# Nanobody mutations against ribosome-binding factor A

The target is ribosome-binding factor A from a Cloacimonadota bacterium: MSSIRIMRLQKELGRLFNAVINNKIRDPRLQWISFSAIKLSSDMQYAKVYFTFMNEKETPESLTKLLTRSSGVFKKEIATAKMMRIIPELTFIYDSVEEEAGKLDKIFAKIEKEKKDY

The starting nanobody, numbered sequentially along its chain: QVQLQESGGGLVQAGGSLRVSCAASGRTISNFNVAWFRQAPGKEREFLAAMYRSGGTEYGDSVRGRFTISRDYAKNSVDLQLDGLRPEDTAVYYCAALVDVDTEYLYTKELYWGQGTQVTVSS

Folding the sequences together gives this model.
Amino acid sequence: MSSIRIMRLQKELGRLFNAVINNKIRDPRLQWISFSAIKLSSDMQYAKVYFTFMNEKETPESLTKLLTRSSGVFKKEIATAKMMRIIPELTFIYDSVEEEAGKLDKIFAKIEKEKKDY
Amino acid sequence: QVQLQESGGGLVQAGGSLRVSCAASGRTISNFNVAWFRQAPGKEREFLAAMYRSGGTEYGDSVRGRFTISRDYAKNSVDLQLDGLRPEDTAVYYCAALVDVDTEYLYTKELYWGQGTQVTVSS
């Protein structure tokens, strides 16, 4: 069905985008980014590109700006691979799901530590 | 799936040298961005060095000129040569690799950590 085809396309875009980081971008600030999900609009004209990162010297805001400025490289690779008839506009979104889960773990650890005096 | 194992730690006198290794099993480590970190008790984890897939390297300011990161293709490892060691270099040394994960519905990268190797520098 079309939903299965969309999920496969989103996976393949994820593979392509991670390969772009690996092979086409020299900026060391971007070398620790991982694209965790790509969500296409129903008409495939827009893509939300979710990312995580581990470089402690950077912020979600700075990396979002840098990725946005690099949109052309990603769109060019989609076109070169002939993956889509229409090349979507890209919005890069910091994926805070793991950070939110980590915050909850830290809150629980802090509560237990306050009982023990860490 | 990949497993990372550090080795080469130990006790050394100040001014001495050690070579710590991060060996991978299951996957070829040169296909990943790899970094070395250290953590002493009660301190935040500190970045030491990185080896990128491209062969490019990066060093933390506190260790620039003293530590050297390299690959050993035969051992399937990323090594960190620790020279001019000081008592303040005492810590557990960890490696981490950004490893691609390919599932039925998602291709992404996840950070994998080794268990660490202790380096102790006596004065």
């Amino acid at each position: 069905m079309s939903s299965i085809r969309i999920m496969r396309l989103q996976k393949e875009l994820g593979r392509l985008f991670n390969a772009v980081i690996n092979n086409k971008i020299r900026d060391p600030r971007l070398q620790w980014i991982s694209f965790s999900a790509i969500k296409l609009s129903s008409d495939m004209q827009y893509a939300k590109v979710y990312f995580t990162f581990m470089n402690e010297k950077e912020t979600p805001e700075s990396l979002t700006k840098l990725l946005t400025r690099s949109s052309g490289v990603f769109k060019k690779e989609i076109a070169t691979a002939k993956m889509m008839r229409i090349i979507p506009e890209l919005t890069f979104i910091y994926d805070s799901v793991e950070e939110e889960a980590g915050k909850l773990d830290k809150i629980f650890a802090k509560i237990e530590k306050e009982k023990k005096d860490y | 799936q990949v497993q990372l194992q550090e080795s080469g730690g130990g006790l050394v006198q100040a001014g001495g040298s050690l070579r710590v290794s991060c060996a991978a099993s299951g996957r070829t480590i040169s296909n990943f961005n790899v970094a070395w970190f250290r953590q002493a008790p009660g301190k935040e984890r500190e970045f030491l060095a990185a080896m990128y897939r491209s062969g490019g390297t990066e060093y933390g300011d506190s260790v620039r000129g003293r530590f050297t990161i390299s690959r050993d293709y035969a051992k399937n490892s990323v090594d960190l040569q620790l020279d001019g060691l000081r008592p303040e270099d005492t810590a557990v040394y960890y490696c981490a690799a950004l490893v691609d994960v390919d599932t039925e519905y998602l291709y992404t990268k996840e950070l994998y950590w080794g268990q660490g190797t202790q380096v102790t520098v006596s004065s």

All structures and changes in binding described here are computed predictions, and none has been confirmed by measurement.

## Round 1: N33->R and T108->V

With N33->R in CDR1 and T108->V in CDR3, the nanobody is predicted to bind much more weakly than the start. In the starting design, N33 hydrogen-bonds to the backbone of target Q31 and rests against W32, while T108 hydrogen-bonds to target S34 and the F35 backbone. The variant has no reliable pose. Valine lacks threonine's hydroxyl and arginine may be too long, so either could be responsible.

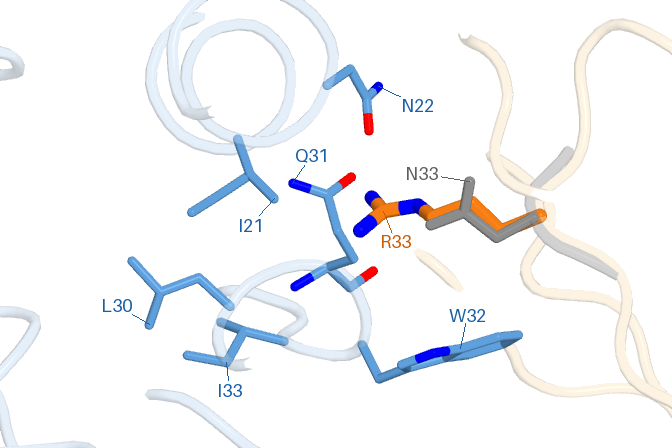
N33->R overlaid on the earlier pose near target Q31 and W32, with the old side chain gray, the new one orange and target residues blue. Throughout, dashed lines are the polar contacts of just the one model drawn; the text counts only contacts that most of the models share.

## Round 2: Y107->G and K109->Q

The CDR3 pair Y107->G and K109->Q is predicted to bind far worse. Y107 normally lies along the target helix at K11, R15 and N18. Binder K109 meets target N18, hydrogen-bonds to N22 and bonds through its backbone to S34. The variant cannot be placed with confidence, plausibly because glycine removes a broad packing surface and glutamine shortens the reach.

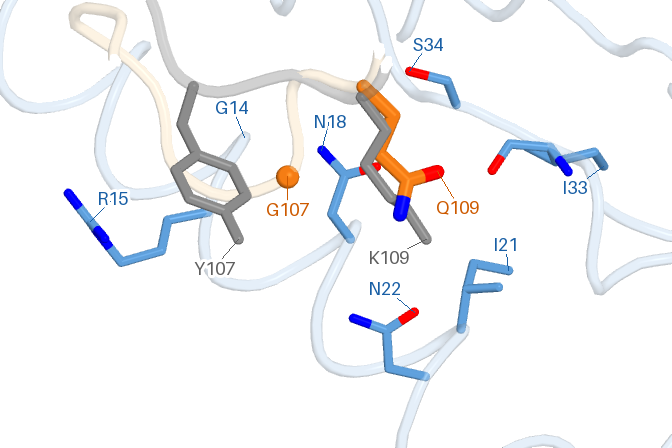
Y107->G and K109->Q overlaid on the earlier pose near target R15, N18, N22 and S34.

## Round 3: L98->I and L111->F

Combining L98->I and L111->F in CDR3 gives a design predicted to bind worse. The original leucines touch target loop residues, L98 at W32 and L111 at M54. Both replacements stay hydrophobic, which suggests a problem of shape, but the pose is too uncertain to show where.

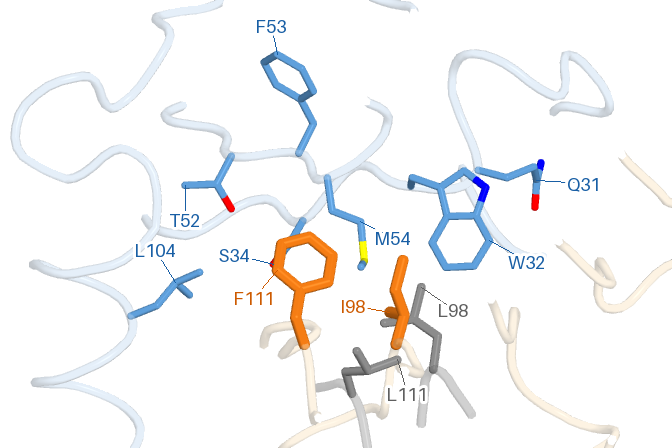
L98->I and L111->F near target W32 and M54.

## Round 4: Y52->L and Y107->G

Y52->L in CDR2, together with Y107->G, is predicted to bind much more weakly. Y52 covers target Q31 and W32, so the pair removes aromatic rings from both that patch and the K11–N18 helix. No dependable pose emerges, and the cost cannot be divided between them.

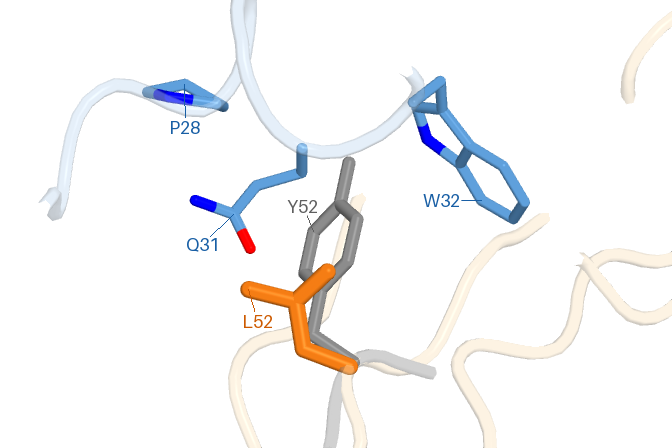
Y52->L overlaid on the earlier pose beside target P28, Q31 and W32.

## Round 5: L98->F and L106->I

Predicted binding is about unchanged with L98->F and L106->I in CDR3. F98 keeps target W32 and adds I33 and M54. I106 settles against target S36, which leucine only grazes, but binder Y107 loses target K11. The gains and the loss may cancel, and the starting design remains the current lead.

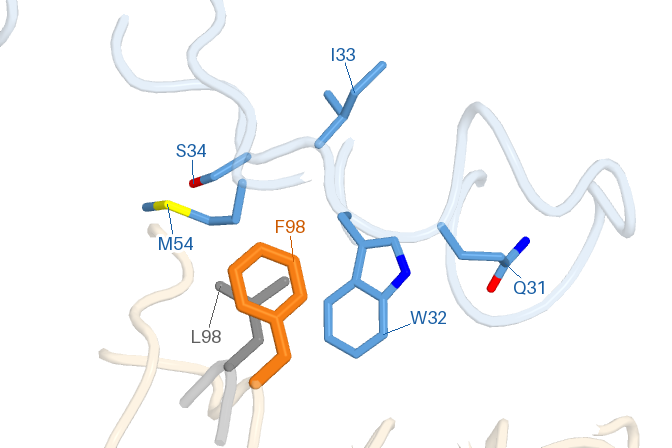
L98->F among target W32, I33 and M54.

## Round 6: R53->V and L111->F

R53->V in CDR2, paired with L111->F, is predicted to bind more tightly and becomes the current lead. Valine keeps arginine's contact with target N22 while shedding a positive charge near a target surface rich in basic residues. F111 extends from target M54 to W32, and framework W113 also reaches M54. Either mutation could help. The presence of F111 here hints that I98, or its pairing with F111, is the difficulty in round 3.

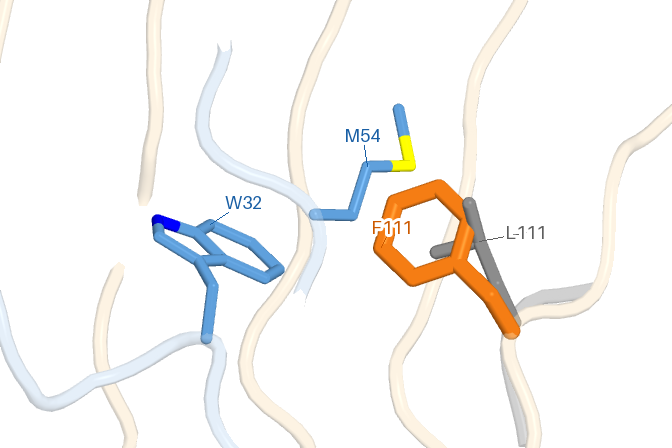
L111->F beside target W32 and M54.

## Round 7: A35->M and Y105->G

The variant carrying A35->M in CDR1 and Y105->G in CDR3 is predicted to bind far worse than the current lead. In the lead, A35 sits against target W32 and Y105 against M7. The new binding position is unresolved. Methionine may fit poorly, or glycine may loosen CDR3.

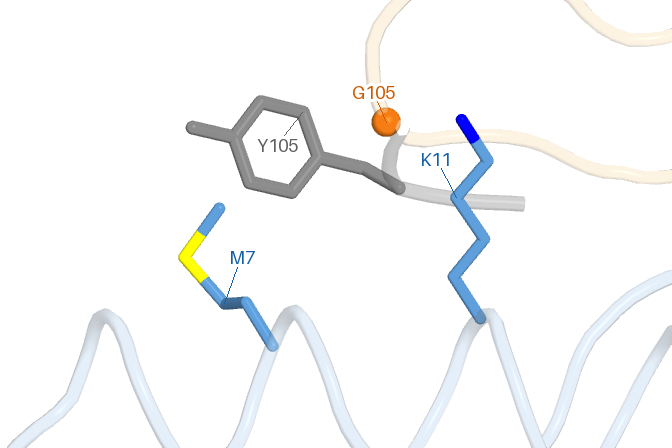
Y105->G near target M7 and K11.

## Round 8: L106->Y and F111->L

With L106->Y and the reversion F111->L, the design is predicted to bind better, and both carry forward. Y106 only brushes target K11, while L111 keeps M54 and gives up W32. Binder L98 gains target M54, and K109 gains a hydrogen bond to the N18 backbone, but Y105 leaves M7 and W113 leaves M54. These mixed changes do not clearly explain the improvement.

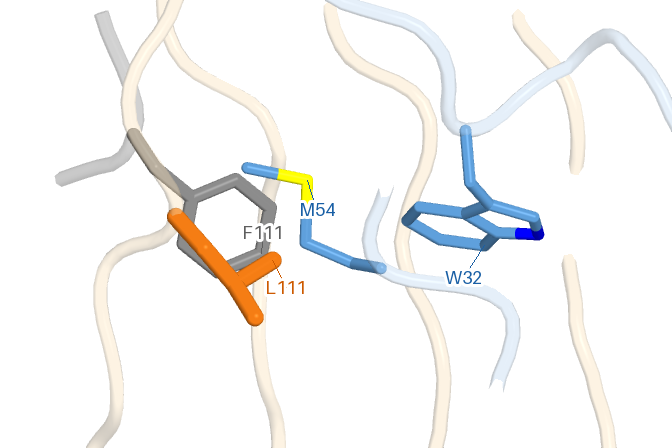
F111->L beside target W32 and M54.

## Round 9: V34->L and L111->S

Much weaker binding is predicted for V34->L in CDR1 with L111->S. V34 hardly meets target W32, whereas L111 leans on M54. The model finds no convincing pose. Small, polar serine probably covers methionine poorly, and a larger residue at 34 could disturb the nanobody's own packing.

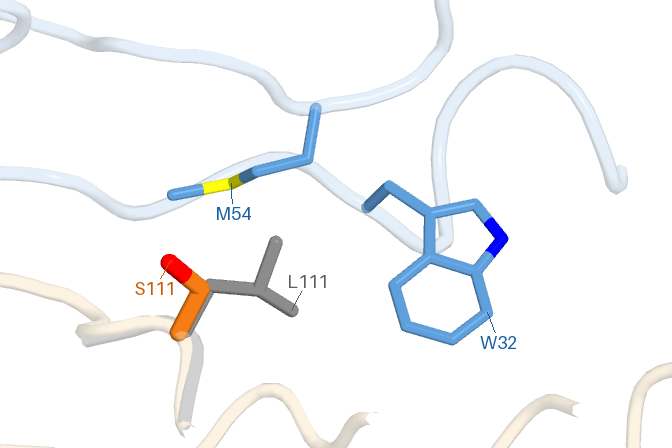
L111->S overlaid on the earlier pose near target W32 and M54.

## Round 10: N33->H and L111->H

The double mutation N33->H and L111->H is also predicted to bind far worse. It replaces the amide that bonds to target Q31's backbone and puts a polar ring opposite M54. With no trustworthy pose, altered hydrogen-bond geometry and lost hydrophobic contact both remain possible causes.

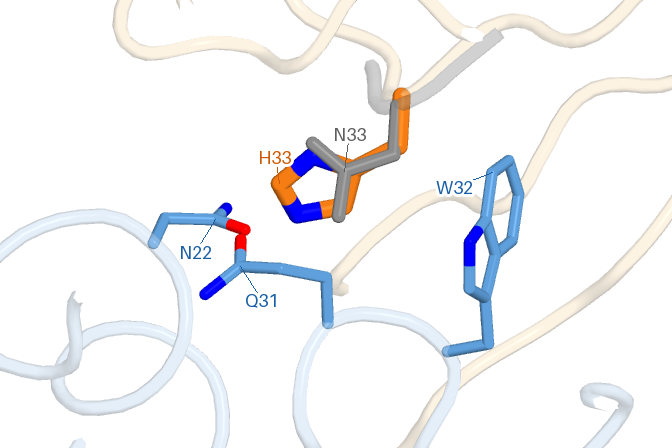
N33->H overlaid on the earlier pose near target N22, Q31 and W32.

## Round 11: A35->W and L111->F

A35->W with L111->F is predicted to bind more tightly, making this the current lead. W35 meets target W32 with a much larger surface than alanine, and F111 retains M54. The packing around W32 reorganizes: framework F37 and F47 join in as binder N33, Y52 and L98 cease to pack there. N33 also gains a hydrogen bond to target Q31. The new aromatic cluster plausibly helps, although neither mutation is tested alone.

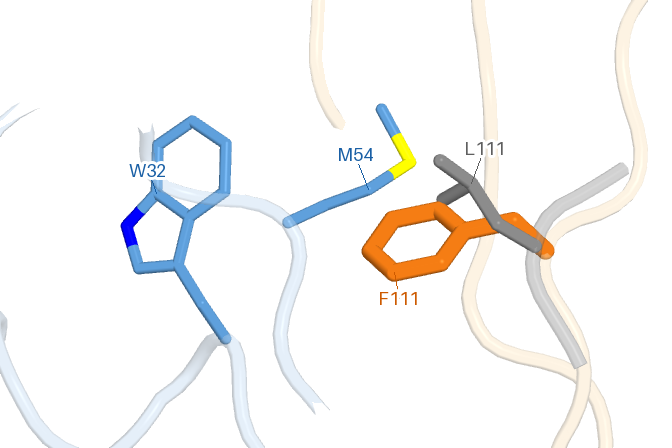
L111->F next to target W32 and M54.

## Round 12: W35->F and D102->G

Introducing W35->F and, in CDR3, D102->G yields a design predicted to bind much more weakly. F35 still touches target W32, and binder L98 returns to it. G102, however, makes no lasting contact, where aspartate forms salt bridges with target K11 and R15. Losing that charge pairing is the likelier cause, though the smaller ring may contribute.

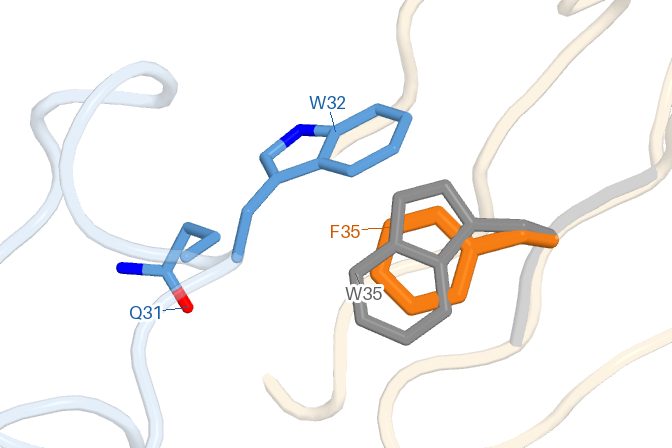
W35->F near target Q31 and W32, with the earlier binder overlaid on the new pose.

## Round 13: Y52->N and Y107->R

Y52->N plus Y107->R is predicted to bind far worse. In the current lead, Y52 lies against target P28 and Q31 and hydrogen-bonds to W32, while Y107 spans K11, G14, R15 and N18. The variant's placement is uncertain. Asparagine probably cannot match tyrosine's reach, and arginine would bring positive charge to an already basic helix.

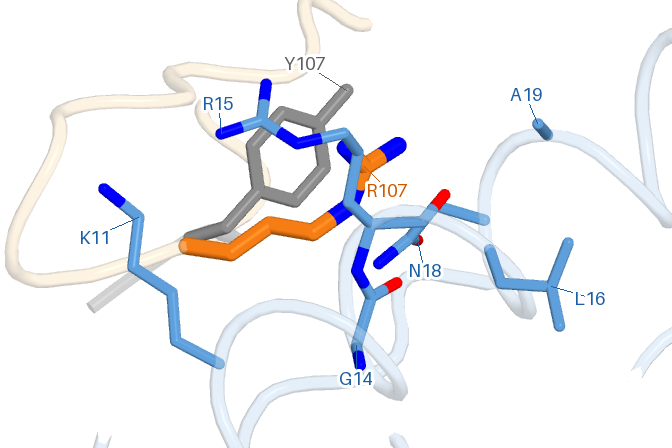
Y107->R overlaid on the earlier pose along target K11, G14, R15 and N18.

## Round 14: V53->R and Y107->P

For the reversion V53->R combined with Y107->P, the prediction is much weaker binding. R53 touches target N22 as valine does. P107 keeps target K11, G14 and R15 but loses N18. New hydrogen bonds, from binder D100 to target N22 and from the E104 backbone to K11, appear not to compensate. Proline's smaller surface, its constrained backbone and the restored charge at 53 could each matter.

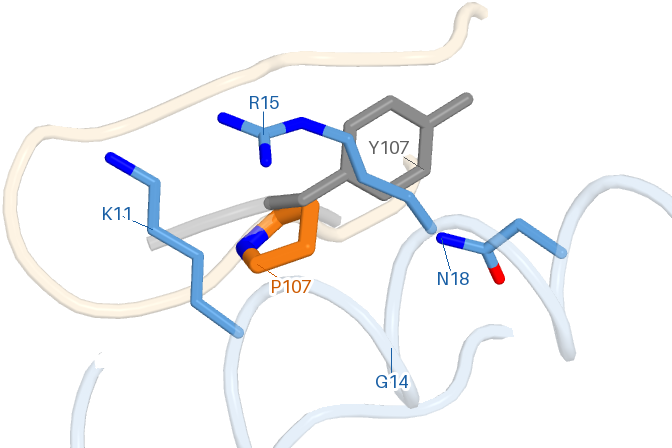
Y107->P against target K11, G14, R15 and N18.

## Round 15: Y106->F and K109->G

With Y106->F and K109->G, the nanobody is predicted to bind far worse. F106 finds target I107, whereas tyrosine only skims K11. G109 keeps the backbone bond to target S34 and adds one to F35, but loses lysine's contacts with N18 and N22. Binder N33 also loses a hydrogen bond to Q31. Extra packing at target M54 and S34 apparently cannot offset these losses.

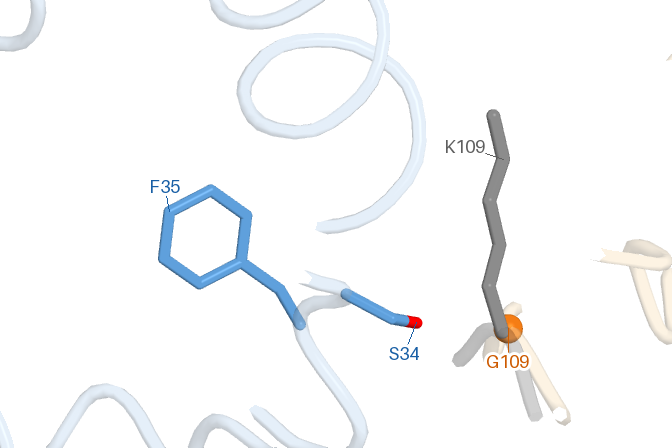
K109->G beside target S34 and F35, with the earlier binder overlaid on the new pose.

## The final design

The best design comes from round 11 and is predicted to bind far better than the start, with a confidently modelled interface. It carries A35->W, R53->V, L106->Y and L111->F.

Its sequence is: QVQLQESGGGLVQAGGSLRVSCAASGRTISNFNVWWFRQAPGKEREFLAAMYVSGGTEYGDSVRGRFTISRDYAKNSVDLQLDGLRPEDTAVYYCAALVDVDTEYYYTKEFYWGQGTQVTVSS

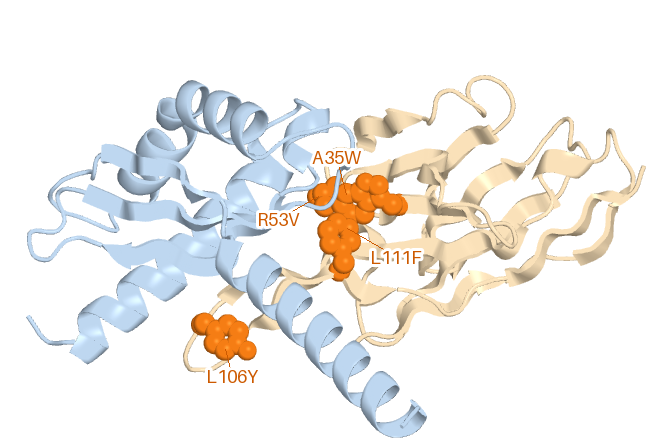
The final complex, with the target pale blue, the binder pale orange and side chains that differ from the start as orange spheres.

## What this target wants from a binder

Along the target's K11–N22 helix, the predictions favor an acidic residue at binder 102 to pair with K11 and R15, a broad tyrosine at 107, and a long lysine at 109 reaching N18 and N22. At the neighboring strand, they favor keeping T108, which hydrogen-bonds to target S34 and the F35 backbone.

Around target W32, the models prefer aromatic packing from binder W35, F37 and F47, flanked by Y52 and by N33's hydrogen bonds to Q31. Target M54 suits a hydrophobic residue at binder 111. Both leucine and phenylalanine appear there in improved designs, and the final one uses phenylalanine alongside W113. Valine at 53 and tyrosine at 106 accompany predicted gains, though their roles are less clear.

The predictions argue against glycine at 102, 107 or 109, proline or arginine at 107, polar residues at 111, and the replacements tried for N33, Y52 and T108. Because every mutation comes with a partner, these preferences are inferences from pairs.